Interviewer: The target is a PaaI family thioesterase from Pseudooceanicola, and the binder is a nanobody.
Target sequence: MLGGGDAEPDGAHMAEDTADTLMHPPGEGWAPVDDTGFIGHVGPLWQRQDKDGVPILAFTSDEHHRNSNGVVQGGMLMTLADRGMGRMARHEVQGPVATVSFSYDFMAAAPIGRFIELHPRIAKRTGSLLFMESVLISDGEVLGRAHGVWKKLRTVPVEGYGNKPI
Starting nanobody, numbered sequentially along the chain: QVQLVESGGGLVQPGGSLRLSCVASGFTGSNLLDNWFRQAPGKEREFVAGVLKIGGSLYYADSVKGRFTVSRDDAKNTVYLQMNSLKPEDTGVYYCKRQRIFTDDYLWGQGTQVTVSS

Co-folded model of the target and the binder:
């Protein structure tokens, strides 16, 4: 049976709904990350602040993030962690920073079609160095942990362009 | 004695509501992720909802969004799951899990039965 009646084009509707979800902000409080460089190529990324004012970065995994095993490419997860910890470090020092060291532990596979959040924290700051930690969480699951060191960069004013790192 | 104890389960008609509680004895701190899971007979345990203590981020399985709400009461070291508009497919044993997000420490409760049936 059969019922084979004429099925509505549910596939088209489902596809359209899925596309709309991936193109729109994931919910209240999320704003796009406006970056045309590398992050623009691998995004879109979304940003918000949590209740404590901590900057959270996120993305919805999609087909362009898929690796040959059918899950999110590990480099994308590392990119989210590096950007999120770096963003928090920049906010802390109110200036440019650079990644000095970075380590990421892959703890669970990250499926396609999932919203993945990066939650950073500052473990310690000493002079121009920030020791950062973070976790990636999706649907209540910790997908990975990262840590590393960021360095505050010296800047000089550049007429018309603001401060630039030396 | 460090443990998580669920309560608030029971038998309820479709469309009804229940509120589950998960009371922790010990296992405290700031970097906690508290999750609810459920397991129907013959099926694997599945994620339902969760809350991250720092920052308050909330997580919901698609099947429960808009119907269930997870929350915390830190003074009572308790996590709640408010379940509204219950359906027969919500039937199962509900477990809470608490874990520290920067280490491998975790703890499971023993579960509480929820049955949604006419």
């Amino acid at each position: 049976m059969l019922g084979g009646g004429d099925a509505e084009p549910d596939g088209a509707h489902m596809a359209e709904d899925t596309a709309d979800t991936l193109m729109h902000p994931p919910g209240e409080g999320w704003a796009p990350v406006d970056d045309t460089g590398f992050i623009g190529h691998v995004g879109p990324l979304w940003q918000r602040q949590d209740k404590d004012g901590v900057p959270i970065l996120a993305f919805t995994s999609d087909e362009h993030h898929r690796n040959s095993n059918g899950v999110v490419q590990g480099g994308m997860l590392m990119t989210l962690a590096d950007r999120g910890m770096g963003r928090m470090a920049r906010h802390e020092v109110q200036g440019p920073v650079a990644t000095v060291s970075f380590s990421y532990d892959f703890m669970a596979a990250a499926p396609i079609g999932r919203f993945i959040e990066l939650h950073p924290r500052i473990a310690k700051r000493t002079g121009s160095l920030l020791f950062m930690e973070s976790v990636l969480i999706s649907d209540g699951e910790v997908l990975g942990r990262a840590h590393g060191v960021w360095k505050k960069l010296r800047t000089v004013p550049v007429e018309g362009y603001g401060n630039k790192p030396i | 004695q460090v443990q998580l104890v669920e309560s608030g389960g029971g038998l309820v008609q479709p469309g009804g509501s229940l509120r589950l509680s998960c009371v922790a004895s010990g296992f405290t701190g700031s970097n906690l992720l508290d999750n609810w899971f459920r397991q129907a007979p013959g099926k694997e345990r599945e994620f339902v909802a969760g809350v991250l203590k720092i920052g308050g981020s909330l997580y919901y399985a698609d099947s429960v969004k808009g119907r269930f709400t997870v929350s915390r009461d830190d003074a009572k070291n308790t996590v709640y799951l408010q379940m509204n508009s219950l359906k027969p497919e919500d039937t199962g044993v509900y477990y809470c899990k608490r874990q520290r997000i920067f280490t491998d420490d975790y703890l499971w409760g023993q579960g509480t039965q929820v049955t949604v049936s006419s």
Designer: Every structure and every binding outcome we discuss is a prediction computed from modelled complexes of the two proteins; none of it is measured.

Interviewer: Start with F102 in the CDR3 loop. If the binder carried F102W, would its predicted binding to the target get stronger?
Designer: No, it is predicted to stay about the same, so the parent sequence is unchanged. F102 lies against the target's R121, E133, S134 and V135, and W102 covers the same four residues. Both side chains are large and aromatic, which probably explains why the swap costs nothing and gains nothing.

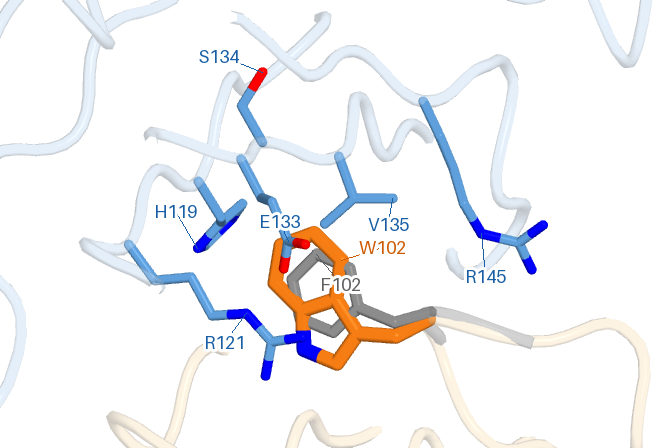
F102W in close-up near the target's R121, E133, S134 and V135, with the old side chain gray, the new one orange and the target's residues blue. These views use one predicted model apiece and draw its polar contacts as dashes; the text follows the consensus of the predictions, so the two can differ.

Interviewer: Now CDR1. What happens to predicted binding of the target when the binder carries L33H?
Designer: Binding probably deteriorates, and by a large margin. The parent sequence stays. L33 rests against the target's G140, a small contact made by a greasy side chain. With H33, the model no longer settles on a reliable placement, so there are no new contacts to read. Histidine is more polar than leucine, and that may suit this spot poorly.

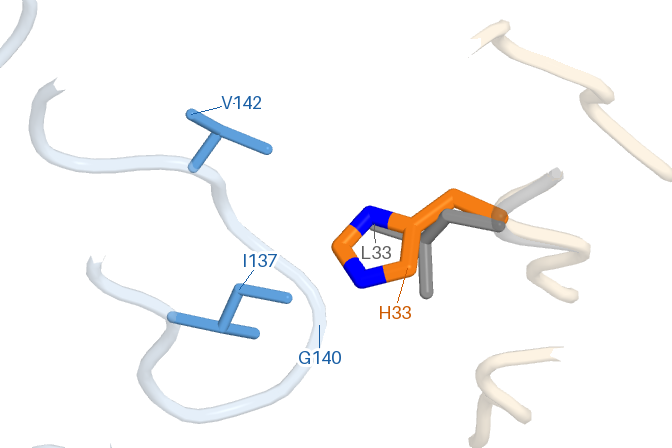
L33H laid onto the parent sequence's pose, with the target's I137, G140 and V142.

Interviewer: On to CDR2 and G55. If you can, please tell me: with the G55N variant, is the binder predicted to become less sticky toward the target?
Designer: Yes, less sticky, so the edit is dropped. G55 has no side chain, and its backbone hydrogen-bonds with the backbone of the target's K51 and also bonds to D52. N55 gives up both links. In return its side chain sits against D50 and hydrogen-bonds to H119. The new contacts apparently don't repay the lost ones, perhaps because any side chain takes up room here.

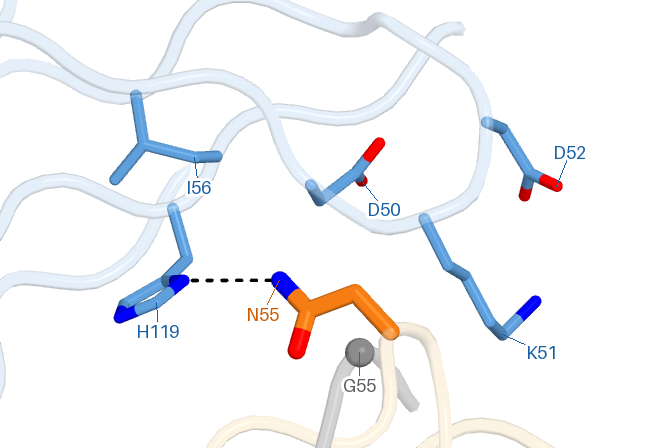
G55N in close-up, with the target's D50, K51, D52 and H119.

Interviewer: Y106 is in CDR3. Does the Y106F variant bind the target more tightly than the parent sequence does, as far as the models can tell?
Designer: No, just as tightly, by prediction, and the parent sequence is kept. Y106 has no lasting contact with the target, and neither does F106. The edit removes only a hydroxyl group, and since that group isn't touching the target, its loss plausibly goes unnoticed.

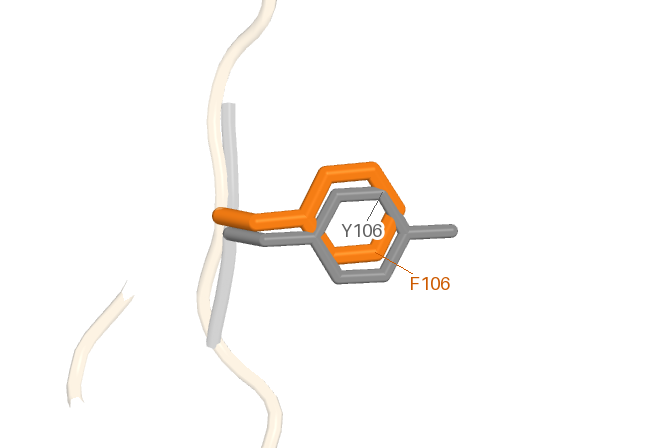
Y106F in close-up, where no target residue is close enough to be drawn.

Interviewer: Q99 is at the start of the same loop. If the binder carried Q99W, would its predicted binding get stronger?
Designer: No, it would weaken instead, and the predicted drop is large. The parent sequence carries on without it. Q99 makes only a glancing contact with the target's V142. W99 leaves the model without a trustworthy pose, so its contacts can't be described. Tryptophan is much bulkier than glutamine, and a likely reading is that the space here is too small for it.

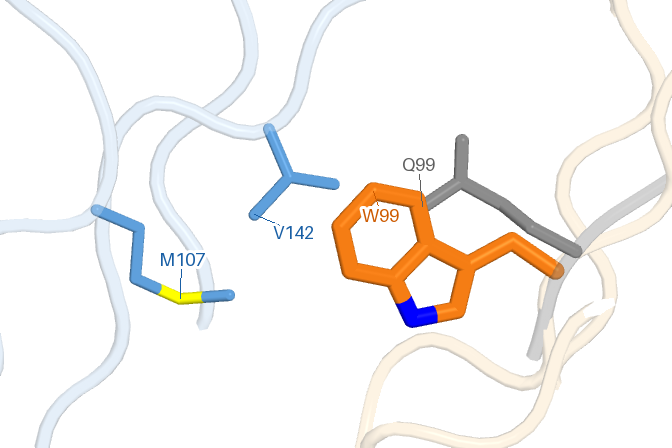
Q99W in close-up, with the target's M107 and V142.

Interviewer: Back to position 55, with a large aromatic residue. What happens to predicted binding when the binder carries G55Y?
Designer: Binding probably deteriorates, so G55 stays. Y55 gains plenty of surface, lying against the target's H119, P120, R121, S134 and V135, and I54 now reaches R121. But the whole pose shifts. G55's backbone bonds to K51 and D52 go, S57 trades its hydrogen bond with R48 for one with H119, and Y59 loses its hydrogen bonds to E117 and H119. The likely lesson is that added contact area doesn't make up for the lost polar network.

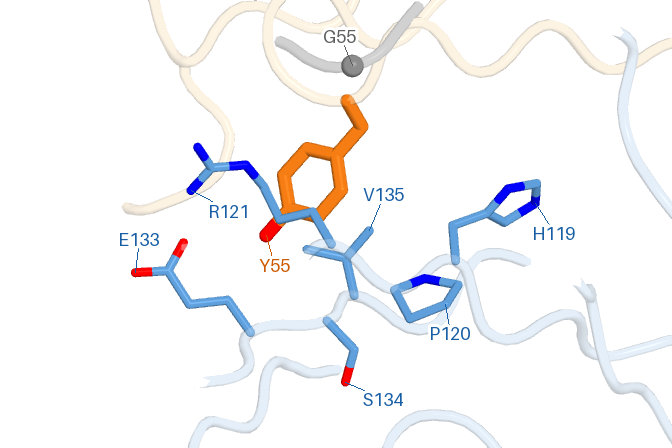
G55Y with the old binder laid onto the new pose, near the target's H119, P120, R121, S134 and V135.

Interviewer: S57 is also in CDR2. If you can, please tell me: with the S57V variant, does the binder become less sticky toward the target in the predictions?
Designer: Yes, less sticky, and the parent sequence stands. S57 hydrogen-bonds to the target's R48. V57 can't do that with its side chain, and sits against H119 instead. The neighboring G55 also loses its backbone bond with K51. Valine is close to serine in size but has no polar group, so the missing hydrogen bond is a reasonable suspect.

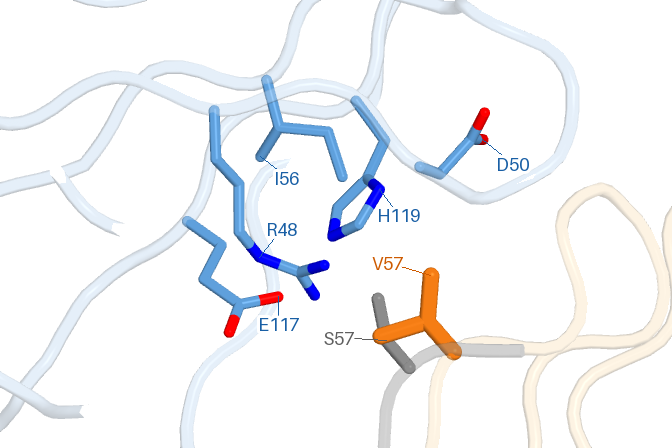
S57V in close-up, with the target's R48, E117 and H119.

Interviewer: I101 is in CDR3, next to F102. Does the I101V variant bind the target more tightly than the parent sequence does, by prediction?
Designer: No, just as tightly, it is predicted, so nothing changes in the parent sequence. I101 rests on the target's V135, and its backbone hydrogen-bonds to R145. V101 keeps both contacts and also touches V142. The two side chains are similar, both greasy and branched, which fits the level result.

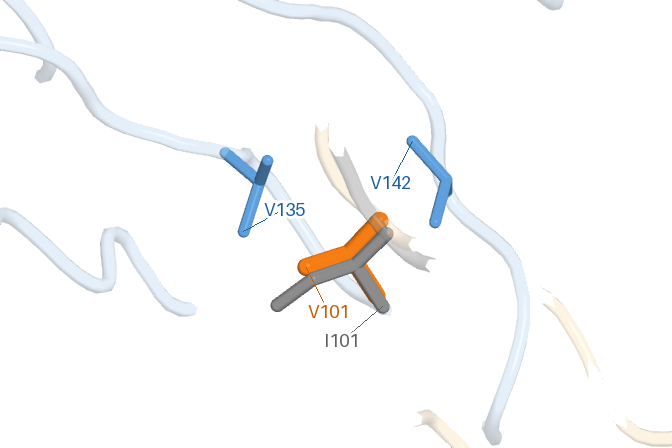
I101V in close-up, with the target's V135 and V142.

Interviewer: Position 102 again. If the binder carried F102Y, would its predicted binding to the target get stronger?
Designer: No, predicted binding would stay about the same, and F102 remains. Y102 still lies on the target's R121 and V135 but no longer on E133 or S134, while I101 picks up V142. Tyrosine keeps the aromatic ring, as tryptophan does, and that shared feature may be what matters here.

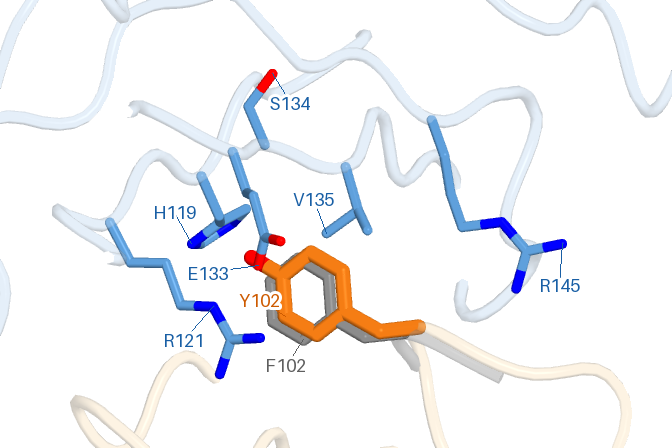
F102Y in close-up, with the target's R121, E133, S134 and V135.

Interviewer: And a polar replacement at position 57? What happens to predicted binding when the binder carries S57N?
Designer: Binding probably deteriorates, so S57 is retained. This one is harder to explain. N57 keeps the hydrogen bond to the target's R48 and adds one to E117, which looks like a gain. Against that, G55 loses its backbone bond with K51, as it does with S57V. Asparagine is larger than serine, so crowding may play a part, but the contacts don't settle it.

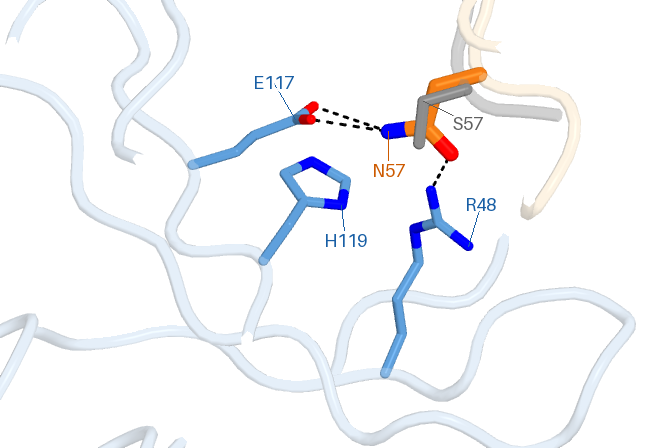
S57N in close-up, with the target's R48, E117 and H119.

Interviewer: Next is I54, in the same loop. If you can, please tell me: with the I54P variant, is the binder predicted to become less sticky toward the target?
Designer: No, it becomes stickier, by prediction, so I54P joins the parent sequence. The contacts don't show why. I54 only grazes the target's D50 and D52, and P54 does exactly the same.

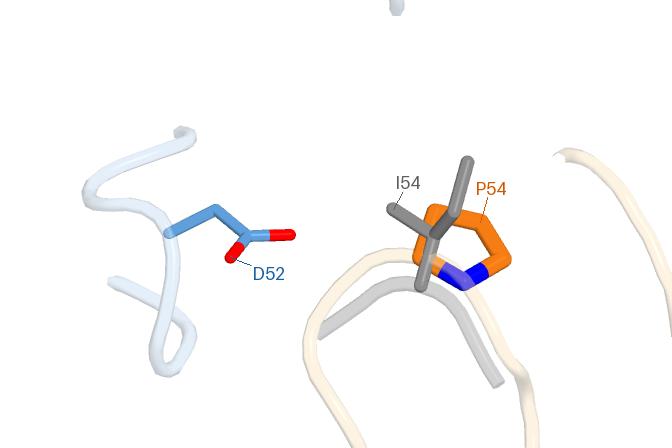
I54P in close-up, with the target's D52.

Interviewer: With P54 in place, turn to N35 in CDR1. Does the N35S variant bind the target more tightly than the parent sequence does in the models?
Designer: No, less tightly, the prediction says, and N35 stays. Its side chain hydrogen-bonds to the backbone of the target's G140 and also lies against that residue. S35 keeps the hydrogen bond but loses the packing. Serine is smaller, so it probably fills the space beside G140 less well.

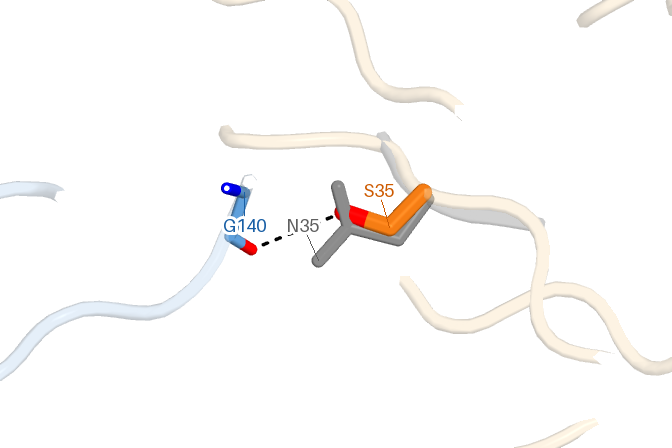
N35S in close-up, with the target's G140.

Interviewer: N31 is in CDR1 too. If the binder carried N31D, would its predicted binding to the target get stronger?
Designer: Yes, it is predicted to get stronger, and the parent sequence now carries both I54P and N31D. N31 just brushes the target's R121, while D31 has no lasting contact at all. The edit adds a negative charge in the neighborhood of a positive residue, which might help at a distance, but the modelled contacts don't demonstrate it.

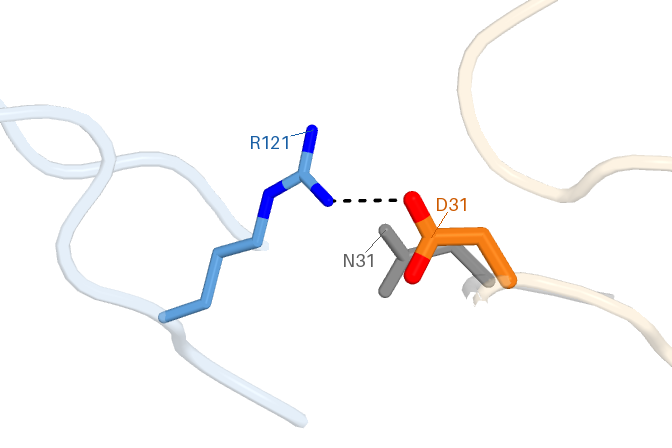
N31D in close-up, with the target's R121.

Interviewer: D104 sits in CDR3. What happens to predicted binding when the binder carries D104Y?
Designer: Binding probably deteriorates, so D104 is kept. D104 forms a salt bridge with the target's R145. Y104 gives that up, lies against M107 and R145, and hydrogen-bonds to the target's D105. Losing the pairing of opposite charges may account for the drop, though one edit can't separate that from the bulk of the tyrosine.

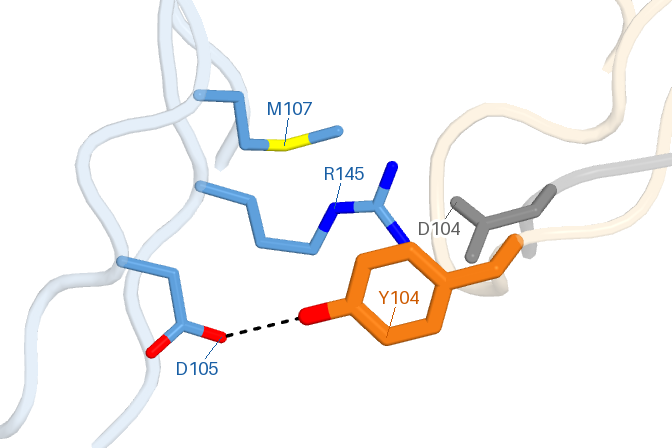
D104Y in close-up, with the target's D105, M107 and R145.

Interviewer: A third edit at position 102, this time without a ring. If you can, please tell me: with the F102L variant, does the binder become less sticky in the predictions?
Designer: Yes, less sticky, and F102 holds its place. L102 loses the packing on the target's R121, E133, S134 and V135, leaving a backbone hydrogen bond to R145. Leucine is greasy but smaller and not aromatic. Since tryptophan and tyrosine both hold level here, the ring is probably what this patch rewards.

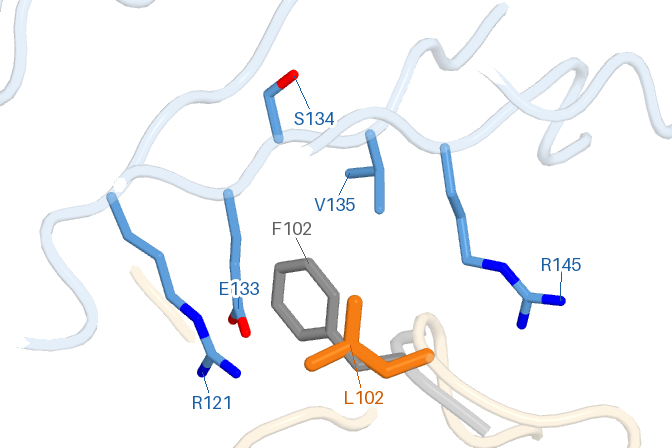
F102L in close-up, with the target's R121, E133, S134, V135 and R145.

Interviewer: Now L52 in CDR2. Does the L52R variant bind the target more tightly than the parent sequence does, by prediction?
Designer: No, much less tightly, according to the models, so L52 stays. L52 lies against the target's H119 and I137. R52 still touches H119 but loses I137. Placing a charged side chain where a greasy one meets an isoleucine is probably costly.

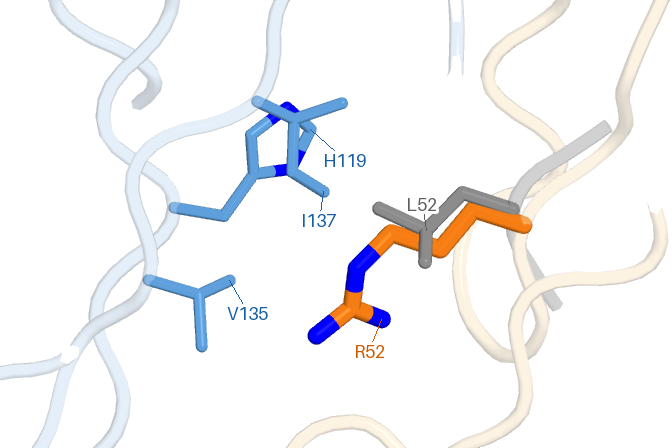
L52R in close-up, with the target's H119, V135 and I137.

Interviewer: Position 104 once more. If the binder carried D104L, would its predicted binding to the target get stronger?
Designer: Yes, it is predicted to get stronger, and the edit is carried forward. The salt bridge with the target's R145 goes, and L104 instead lies against M107, V142 and R145. The pose also shifts. S57 gains a hydrogen bond to E117, D62 forms a salt bridge with R114, and G55's backbone bonds to R48 instead of K51 and D52. Y59 loses its hydrogen bond to H119. Greasy contact with M107 and V142 probably helps, but the shift may contribute as well.

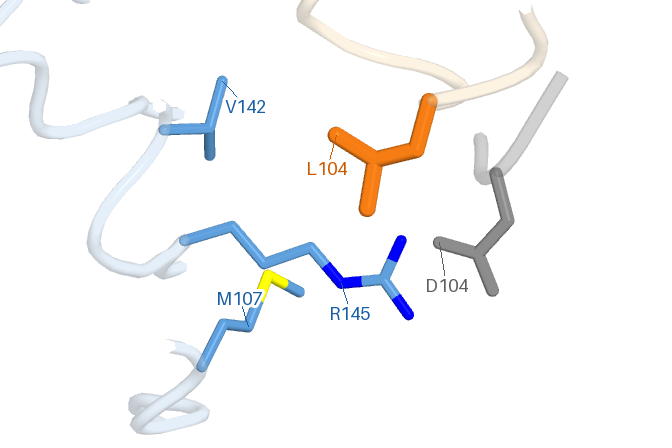
D104L in close-up, with the target's M107, V142 and R145.

Interviewer: So which design finishes as the overall best?
Designer: The one carrying I54P, N31D and D104L together, which is predicted to bind far more strongly than the starting nanobody.
Final sequence: QVQLVESGGGLVQPGGSLRLSCVASGFTGSDLLDNWFRQAPGKEREFVAGVLKPGGSLYYADSVKGRFTVSRDDAKNTVYLQMNSLKPEDTGVYYCKRQRIFTLDYLWGQGTQVTVSS

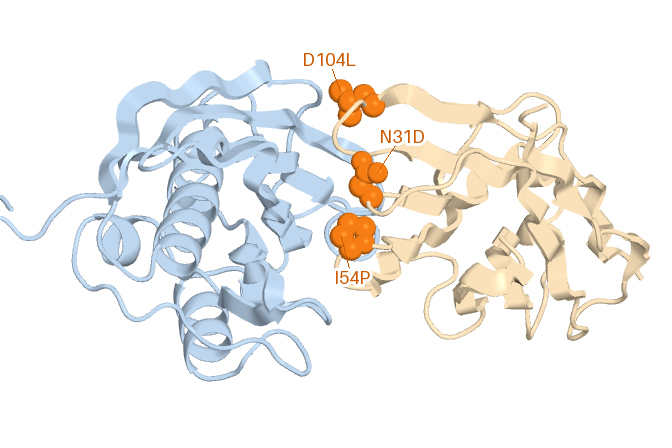
The whole final complex, with the target pale blue, the binder pale orange and the side chains that differ from the start shown as orange spheres.

Interviewer: What does this target want from a binder, then?
Designer: The predictions favor a greasy CDR3 with polar support from CDR2. Position 102 wants an aromatic ring against the target's R121 and V135: phenylalanine, tryptophan and tyrosine are level, and leucine is weaker. Position 101 accepts isoleucine or valine. Position 104 favors leucine beside M107 and V142, over aspartate and tyrosine, although the pose shift clouds the reason.

In CDR2, keep a greasy leucine at 52 and avoid arginine. Keep glycine at 55, since both side chains tried there weaken predicted binding, and serine at 57, where valine and asparagine both do worse. In CDR1, asparagine at 35 suits G140 better than serine, and leucine at 33 is much preferred to histidine. Avoid tryptophan at 99.

Proline at 54 and aspartate at 31 are favored too, but without a clear contact to explain them. Y59, which bonds to E117, and D62, which pairs with R114, look useful in the final model, yet neither is tested by an edit.